# Designing a minibinder against a Gallibacterium anatis protein

The target is a GA-like domain-containing protein from Gallibacterium anatis, or possibly one domain of it.

Target sequence: VETPKTDAEKAAEELVKAAETAEEKAQEALDKANEDSSITPEEKAAIEKANEDVKKAKEKAAEAVDDLPASDVKDSLKDRVDEVNP

Starting binder sequence: MSLQEQLIVYKLGNFLRRYPPKSRKGINEAKIAFAKEVMRMRESDEELKKVVIKRIREIVRDYGLSGVSDKEIDELADEIVEIVKKWRRANQ

Co-folded model of the target and the binder:
Amino acid sequence: VETPKTDAEKAAEELVKAAETAEEKAQEALDKANEDSSITPEEKAAIEKANEDVKKAKEKAAEAVDDLPASDVKDSLKDRVDEVNP
Amino acid sequence: MSLQEQLIVYKLGNFLRRYPPKSRKGINEAKIAFAKEVMRMRESDEELKKVVIKRIREIVRDYGLSGVSDKEIDELADEIVEIVKKWRRANQ
């Protein structure tokens, strides 16, 4: 038997990972825009979409984590999702 | 938040994931405040890095980051300073 991560904890962790992935994509969009002398409309739109994706993924992950029973896993996942920037 | 502020927030955020704080209370607010403070700094390009390093060291101390060397602080400061310098050049 593996360590005590429940099915609910595993599902919440996948949502946290999705929020972290969305954040990585937002950082990539920002890095690309920063390489340019001035931001293009396309870059602005990409950043706005990426930020919206982060916000949605963070909200979904936070809801799933908040529903977990108290545990060290819940505390760890809450820290991870809280650190995702909106 | 400006593009530069957002990017600085992410650079500090990546650093804090690598060197986790003892307490995460107020950490997002601290990242945002840091980014805004850095973008408001008036020091010359020559002095800017020194002030940024000082602020990073204060964060390391105040949040109890473990295992952070001067090298990692210097590297983070370089990244942040380059963002500010690029912005300054665009706005001269």

All structures here, and all verdicts on whether binding improves, worsens or holds, are computed rather than measured.

## Trial 1

Q: What happens on changing the binder's glutamine 6 to glutamate, tyrosine 10 to lysine, lysine 11 to arginine and lysine 31 to glutamate? Gln6 and Tyr10 touch target Leu30, Lys11 pairs with target Asp31, and Lys31 hydrogen-bonds to the target's Glu83 backbone and Asn85.

A: The variant ranks far lower, so the starting design remains the incumbent, the best so far. No reliable binding position emerges. Adding glutamates against an acidic surface may be costly, but no substitution is isolated.

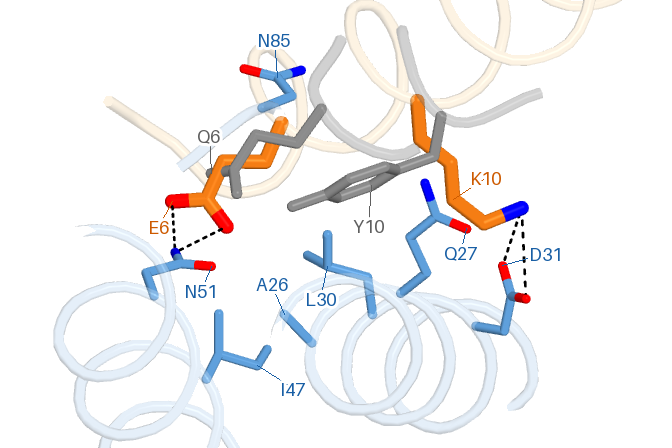
Tyrosine 10 to lysine and glutamine 6 to glutamate, with old side chains gray, new ones orange and target residues, including Gln27, Leu30 and Asn51, blue. Only one of the repeated predictions is pictured each time, with dashes for its possible hydrogen bonds; the text counts only contacts that most of the models share.

## Trial 2

Q: What about valine 9 to isoleucine, tyrosine 10 to lysine, lysine 31 to glutamate and arginine 55 to leucine? Val9 grazes target Asn85, Tyr10 lies across target Glu23, Gln27, Leu30 and Asn85, and Lys31 bonds to target Glu83 and Asn85. Arg55 has no consistent contact.

A: This set is expected to hurt badly, and the binder's placement is uncertain. The substitutions at 10 and 31, shared with trial 1, are suspects, though neither is tested alone.

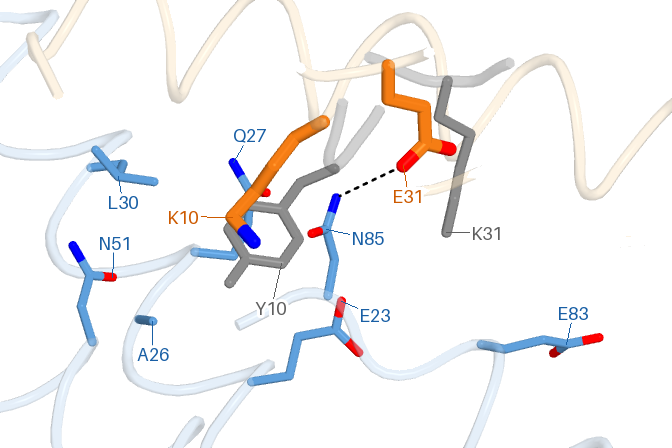
Tyrosine 10 to lysine and lysine 31 to glutamate, near target Glu23, Gln27, Glu83 and Asn85.

## Trial 3

Q: How does the binder take leucine 7 to alanine, valine 9 to alanine, asparagine 14 to tyrosine and lysine 31 to glutamate? Leu7 rests against target Leu30, Asp31 and Asn34, and Val9 brushes target Asn85. Asn14 hydrogen-bonds to target Gln27, and Lys31 to target Glu83 and Asn85.

A: It ranks far lower, without a dependable model of the complex. Shrinking Leu7 probably removes useful packing, and a glutamate at 31 cannot donate lysine's hydrogen bonds.

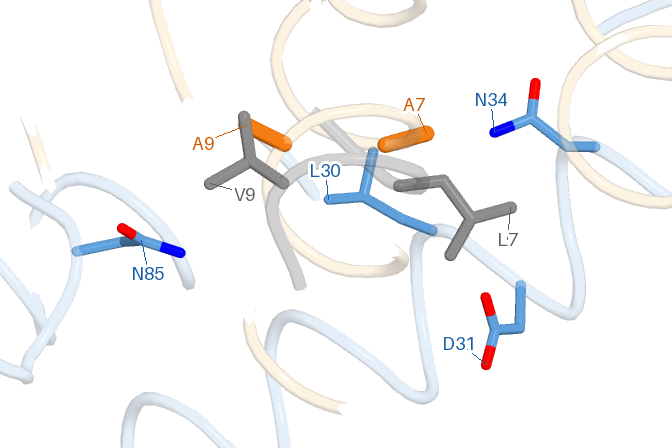
Leucine 7 to alanine and valine 9 to alanine, with target Leu30, Asp31, Asn34 and Asn85.

## Trial 4

Q: What follows from asparagine 14 to threonine and arginine 17 to glutamate? Both sit on the binder's first helix, where Asn14 bonds to target Gln27 and Arg17 forms a salt bridge with target Glu23.

A: The pair is expected to hurt greatly. The binder cannot be placed reliably, plausibly because reversing the charge at 17 turns attraction into repulsion. The threonine's share is unknown.

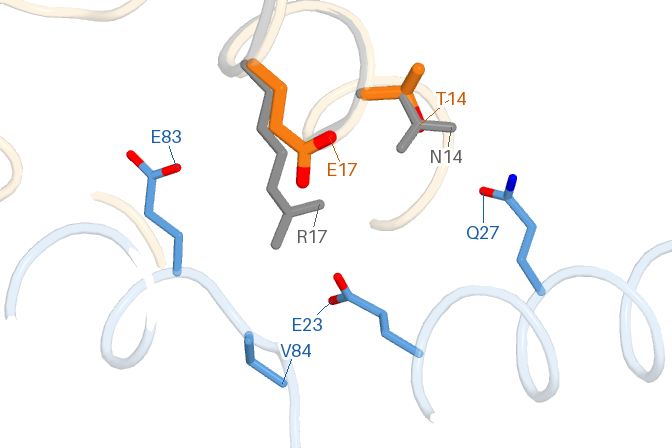
Arginine 17 to glutamate and asparagine 14 to threonine, overlaid on the incumbent's pose near target Glu23 and Gln27.

## Trial 5

Q: And arginine 17 to leucine with arginine 24 to valine? Arg17 pairs with target Glu23, while Arg24, in a binder loop, forms salt bridges with target Asp79 and Glu83.

A: This design ranks far below the incumbent, and its docking is unresolved. Neither hydrocarbon side chain can form a salt bridge, so the binder probably loses its hold on two acidic patches at once.

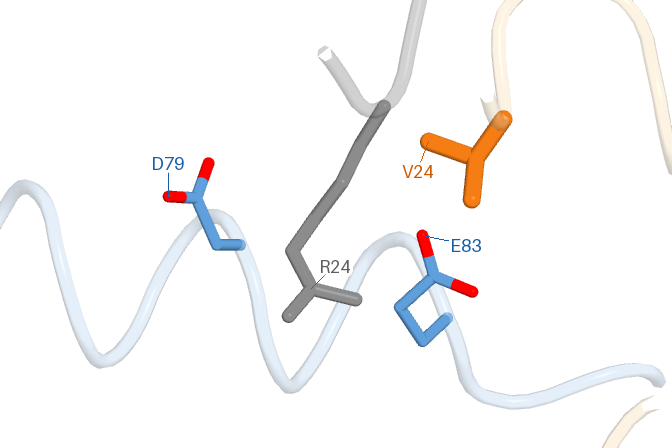
Arginine 24 to valine, beside target Asp79 and Glu83.

## Trial 6

Q: What does tyrosine 10 to leucine do alone? The tyrosine extends from the first helix to target Glu23, Gln27, Leu30 and Asn85.

A: It is expected to help greatly, and this variant becomes the incumbent. Leu10 keeps only target Glu23 and Gln27. Binder Asn28 gains contact with target Glu83, while binder Leu3 and Gln6 lose some packing. A smaller, nonpolar side chain may let the helices settle more comfortably, even though it touches less.

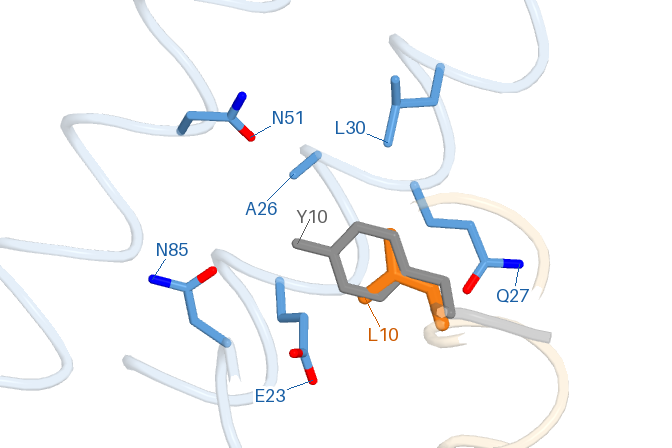
Tyrosine 10 to leucine, among target Glu23, Gln27, Leu30 and Asn85.

## Trial 7

Q: How does isoleucine 27 to methionine fare? Ile27, on the binder's second helix, leans against target Glu83.

A: The design ranks far lower and has no trustworthy bound arrangement. Branched isoleucine may provide a firm shape that flexible methionine lacks, but the contact alone does not explain so large a drop.

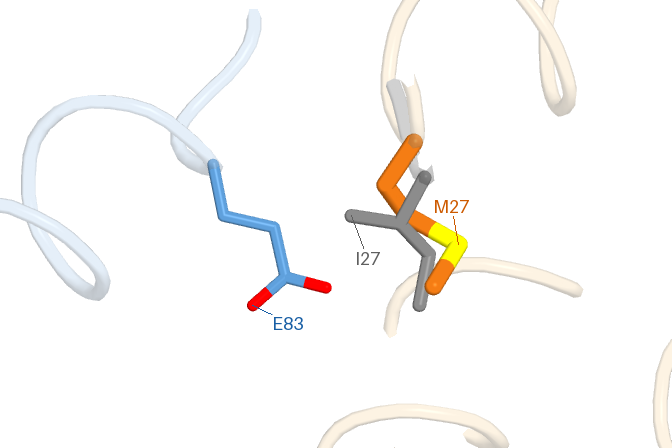
Isoleucine 27 to methionine, next to target Glu83.

## Trial 8

Q: What comes of leucine 3 to alanine? Near the start of the first helix, Leu3 touches target Leu30 and Ile39.

A: The ranking is essentially unchanged, and the incumbent keeps Leu3. Ala3 only skims those residues, while binder Gln6 picks up target Leu30 and Asn51, and binder Arg24 adds packing against target Glu83. Either these gains compensate or position 3 contributes little.

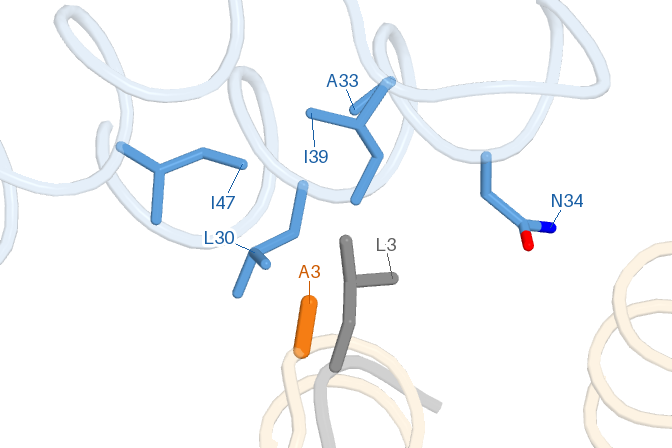
Leucine 3 to alanine, with target Leu30, Asn34 and Ile39.

## Trial 9

Q: What is the effect of arginine 17 to serine? In the incumbent, Arg17 forms salt bridges with target Glu20 and Glu23.

A: The substitution is expected to hurt severely, leaving the binding position in doubt. Serine is short and uncharged, so the lost salt bridges are the likely cause. This isolates position 17 and fits trials 4 and 5.

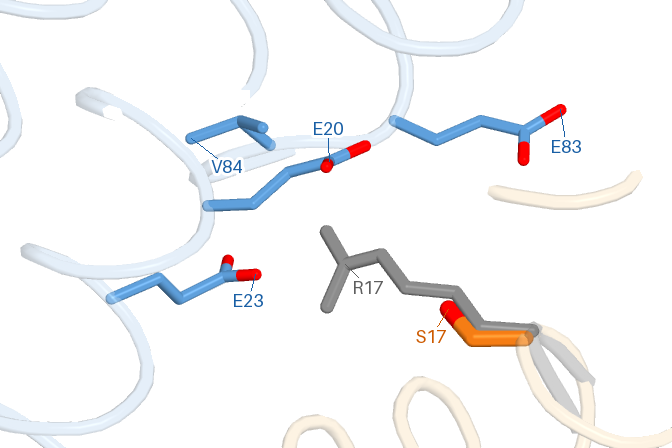
Arginine 17 to serine, overlaid on the incumbent's pose near target Glu20 and Glu23.

## Trial 10

Q: How about leucine 7 to isoleucine, lysine 11 to arginine, asparagine 28 to alanine and arginine 55 to leucine? Leu7 touches target Leu30, Asp31 and Asn34, and Lys11 pairs with that aspartate. Asn28 bonds to the target's Asp82 backbone, while Arg55 has no lasting contact.

A: Together they rank far lower, with no clear docking. Alanine cannot make Asn28's hydrogen bond, and even the conservative changes at 7 and 11 could disturb the fit. Their effects cannot be separated.

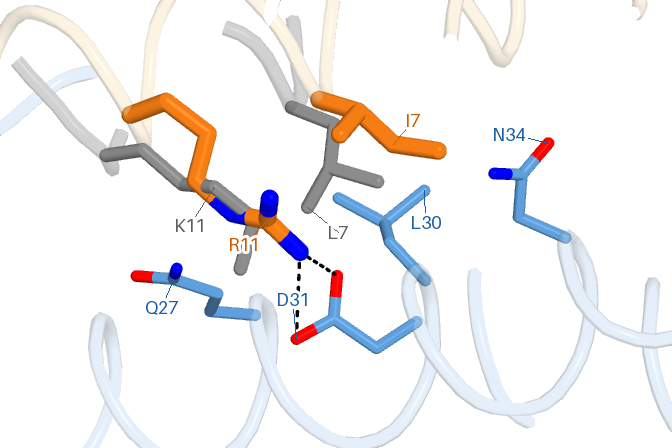
Leucine 7 to isoleucine and lysine 11 to arginine, facing target Gln27, Leu30, Asp31 and Asn34.

## Trial 11

Q: What happens with arginine 24 to histidine and lysine 31 to arginine? Arg24 touches target Asp79 and pairs with target Glu83, while Lys31 only just reaches target Glu83 and Pro86.

A: The variant ranks higher, and both substitutions carry forward. His24 still touches target Asp79 and hydrogen-bonds to Glu83. Arg31 bonds to the target's Glu83 backbone and lies against Pro86. Arginine's longer reach may tighten this side of the interface, though either substitution could be responsible.

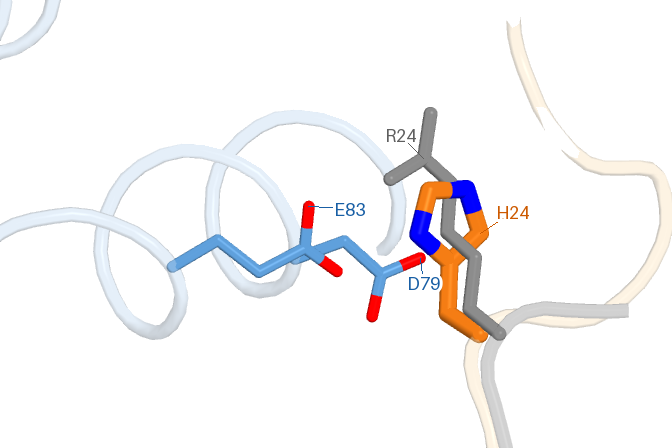
Arginine 24 to histidine, beside target Asp79 and Glu83.

## Trial 12

Q: Where do leucine 10 to phenylalanine and arginine 31 to lysine lead? Leu10 meets target Glu23 and Gln27, and Arg31 meets target Glu83 and Pro86.

A: They are expected to hurt considerably. Phe10 adds target Leu30 and Asn85, echoing the original tyrosine, and Lys31 bonds to target Glu83 and Asn85. However, binder Leu7 and Lys11 both lose target Asp31. An aromatic ring may shift the helix unfavorably, which fits trial 6, although losing Arg31 could also matter.

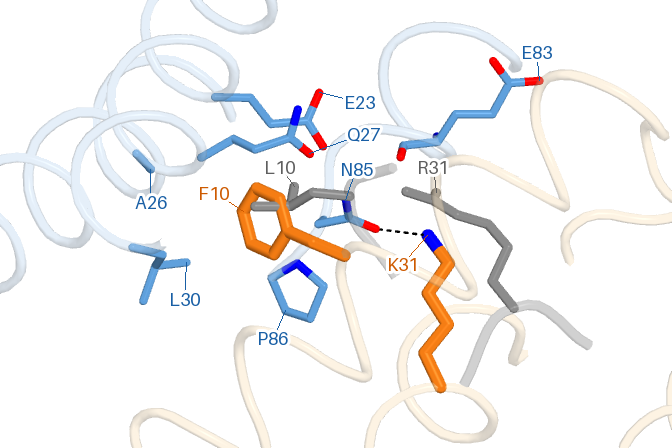
Leucine 10 to phenylalanine and arginine 31 to lysine, with target Glu23, Gln27, Leu30, Glu83 and Asn85.

## Trial 13

Q: What about glutamine 6 to isoleucine with arginine 31 to lysine? Gln6 lightly touches target Leu30 and Asn51, while Arg31 engages the target's Glu83 backbone and Pro86.

A: The result ranks far lower, and its bound position is unreliable. Isoleucine cannot offer target Asn51 a side-chain hydrogen bond, but the return to Lys31, shared with trial 12, is also a plausible cause.

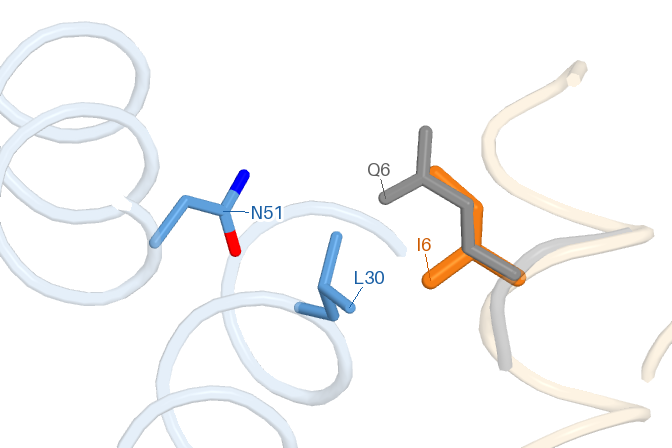
Glutamine 6 to isoleucine, overlaid on the incumbent's pose by target Leu30 and Asn51.

## Trial 14

Q: How does the binder take leucine 10 to isoleucine, asparagine 14 to isoleucine, isoleucine 83 to valine and lysine 86 to leucine? Leu10 touches target Glu23 and Gln27, and Asn14 bonds to the latter. On the binder's fourth helix, Ile83 grazes target Asn34, and Lys86 bonds to the backbone of target Asn34 and Glu35.

A: The set is expected to help, and all four enter the incumbent. Ile10 keeps the same partners, Ile14 rests on target Glu24, Val83 makes a backbone hydrogen bond with target Asn34, and Leu86 lies against target Glu35. Nonpolar side chains may suit the carbon stems of these glutamates, but no single substitution can claim the gain.

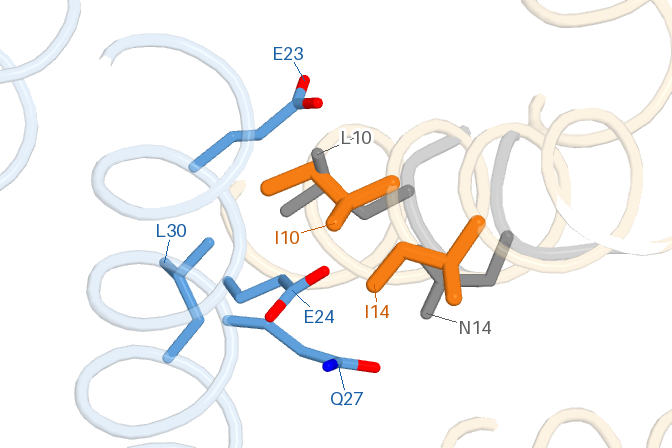
Leucine 10 to isoleucine and asparagine 14 to isoleucine, against target Glu23, Glu24, Gln27 and Leu30.

## Trial 15

Q: What follows from isoleucine 14 to alanine, arginine 17 to lysine, glutamate 79 to lysine and leucine 86 to alanine? Ile14 touches target Glu24, and Arg17 bridges target Glu20, Glu23 and Glu24. Binder Glu79 brushes target Gln27, and Leu86 meets target Glu35.

A: This variant ranks far lower. Ala14 and Lys79 have no stable partners, while Lys17 and Ala86 make only glancing contacts. Lysine keeps the charge at 17 but not the salt bridges, suggesting that arginine's reach and broad tip matter. Lost packing may add to the cost.

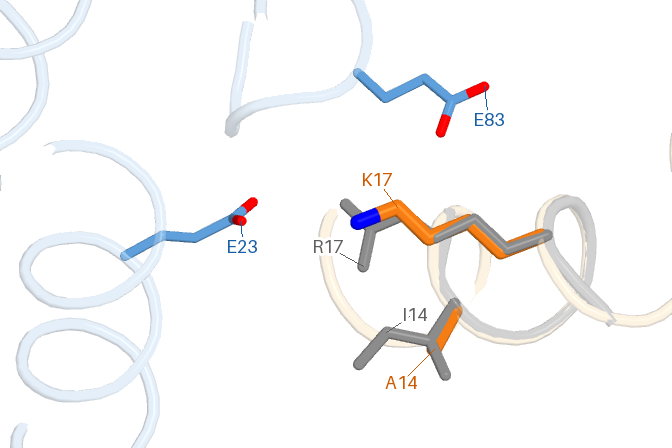
Arginine 17 to lysine and isoleucine 14 to alanine, with the old binder overlaid on the new pose near target Glu23 and Glu83.

## Trial 16

Q: And histidine 24 to arginine with asparagine 28 to serine? His24 contacts target Asp79 and Glu83. Asn28 bonds to the target's Asp82 backbone and touches its Glu83 and Pro86.

A: The pair is expected to hurt. Arg24 restores a salt bridge with target Glu83, but Ser28 retains only target Pro86. Serine may be too short for the backbone bond, though the change at 24 could contribute.

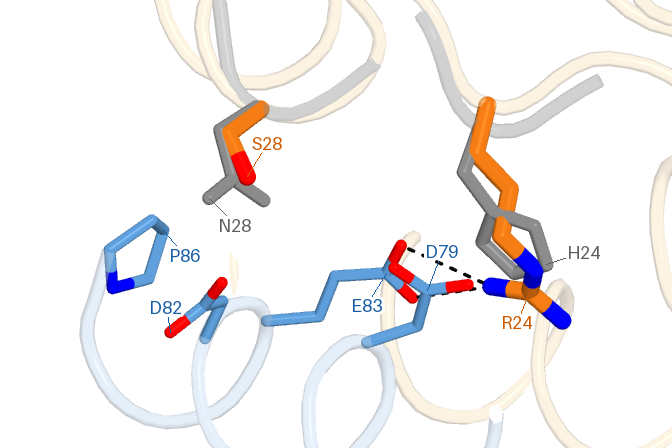
Asparagine 28 to serine and histidine 24 to arginine, with target Asp79, Asp82, Glu83 and Pro86.

## Trial 17

Q: What does valine 83 to tyrosine do? Binder Val83 makes a backbone hydrogen bond with target Asn34.

A: It ranks far below the incumbent. Tyr83 bonds to target Asp31, but binder Lys11 loses its salt bridge there and its hydrogen bond to target Gln27. Binder Gln6 also loses target Asn51. The bulky ring seems to gain its bond by disrupting more useful ones.

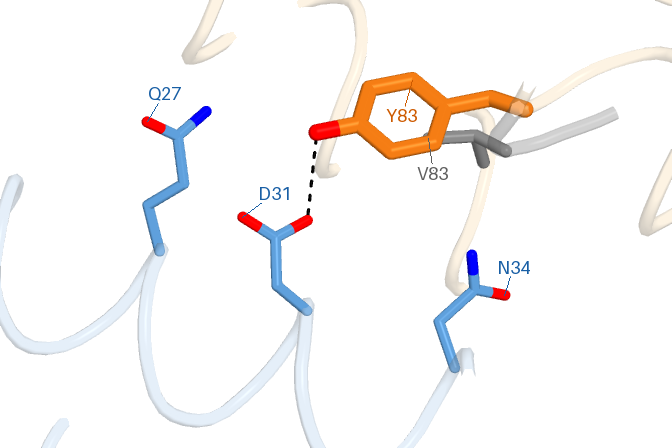
Valine 83 to tyrosine, near target Gln27, Asp31 and Asn34.

## What this target wants from a binder

The best design comes from trial 14 and ranks far higher than the start, with a confidently predicted interface. Its new residues are Ile10, Ile14, His24, Arg31, Val83 and Leu86.

Final sequence: MSLQEQLIVIKLGIFLRRYPPKSHKGINEARIAFAKEVMRMRESDEELKKVVIKRIREIVRDYGLSGVSDKEIDELADEIVEVVKLWRRANQ

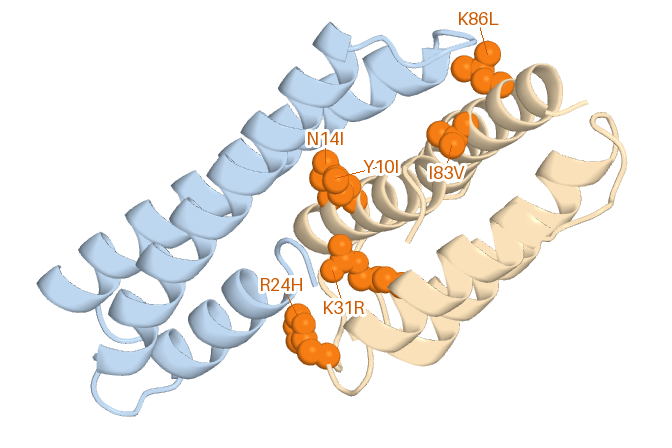
The whole final complex, with the target pale blue, the binder pale orange and side chains that differ from the start as orange spheres.

The predictions favor a first helix that combines positive charge with medium-sized nonpolar side chains. The clearest evidence supports arginine at 17, facing target Glu20, Glu23 and Glu24, and leucine over tyrosine at 10, where isoleucine also serves. Around them, Leu7 and Ile14 supply packing, Lys11 pairs with target Asp31, and Gln6 bonds to target Asn51. Position 3 tolerates alanine.

Against the target stretch from Asp79 to Pro86, the predictions favor Ile27 alongside the hydrogen-bonding His24, Asn28 and Arg31. Near target Asn34 and Glu35, they favor a compact Val83 and a nonpolar Leu86. Most of these preferences rest on grouped substitutions and are less certain.

The predictions argue against replacing binder Arg17, methionine at 27, and tyrosine at 10 or 83. More tentatively, they disfavor phenylalanine or lysine at 10, shorter side chains at 28, and new glutamates facing this already acidic surface.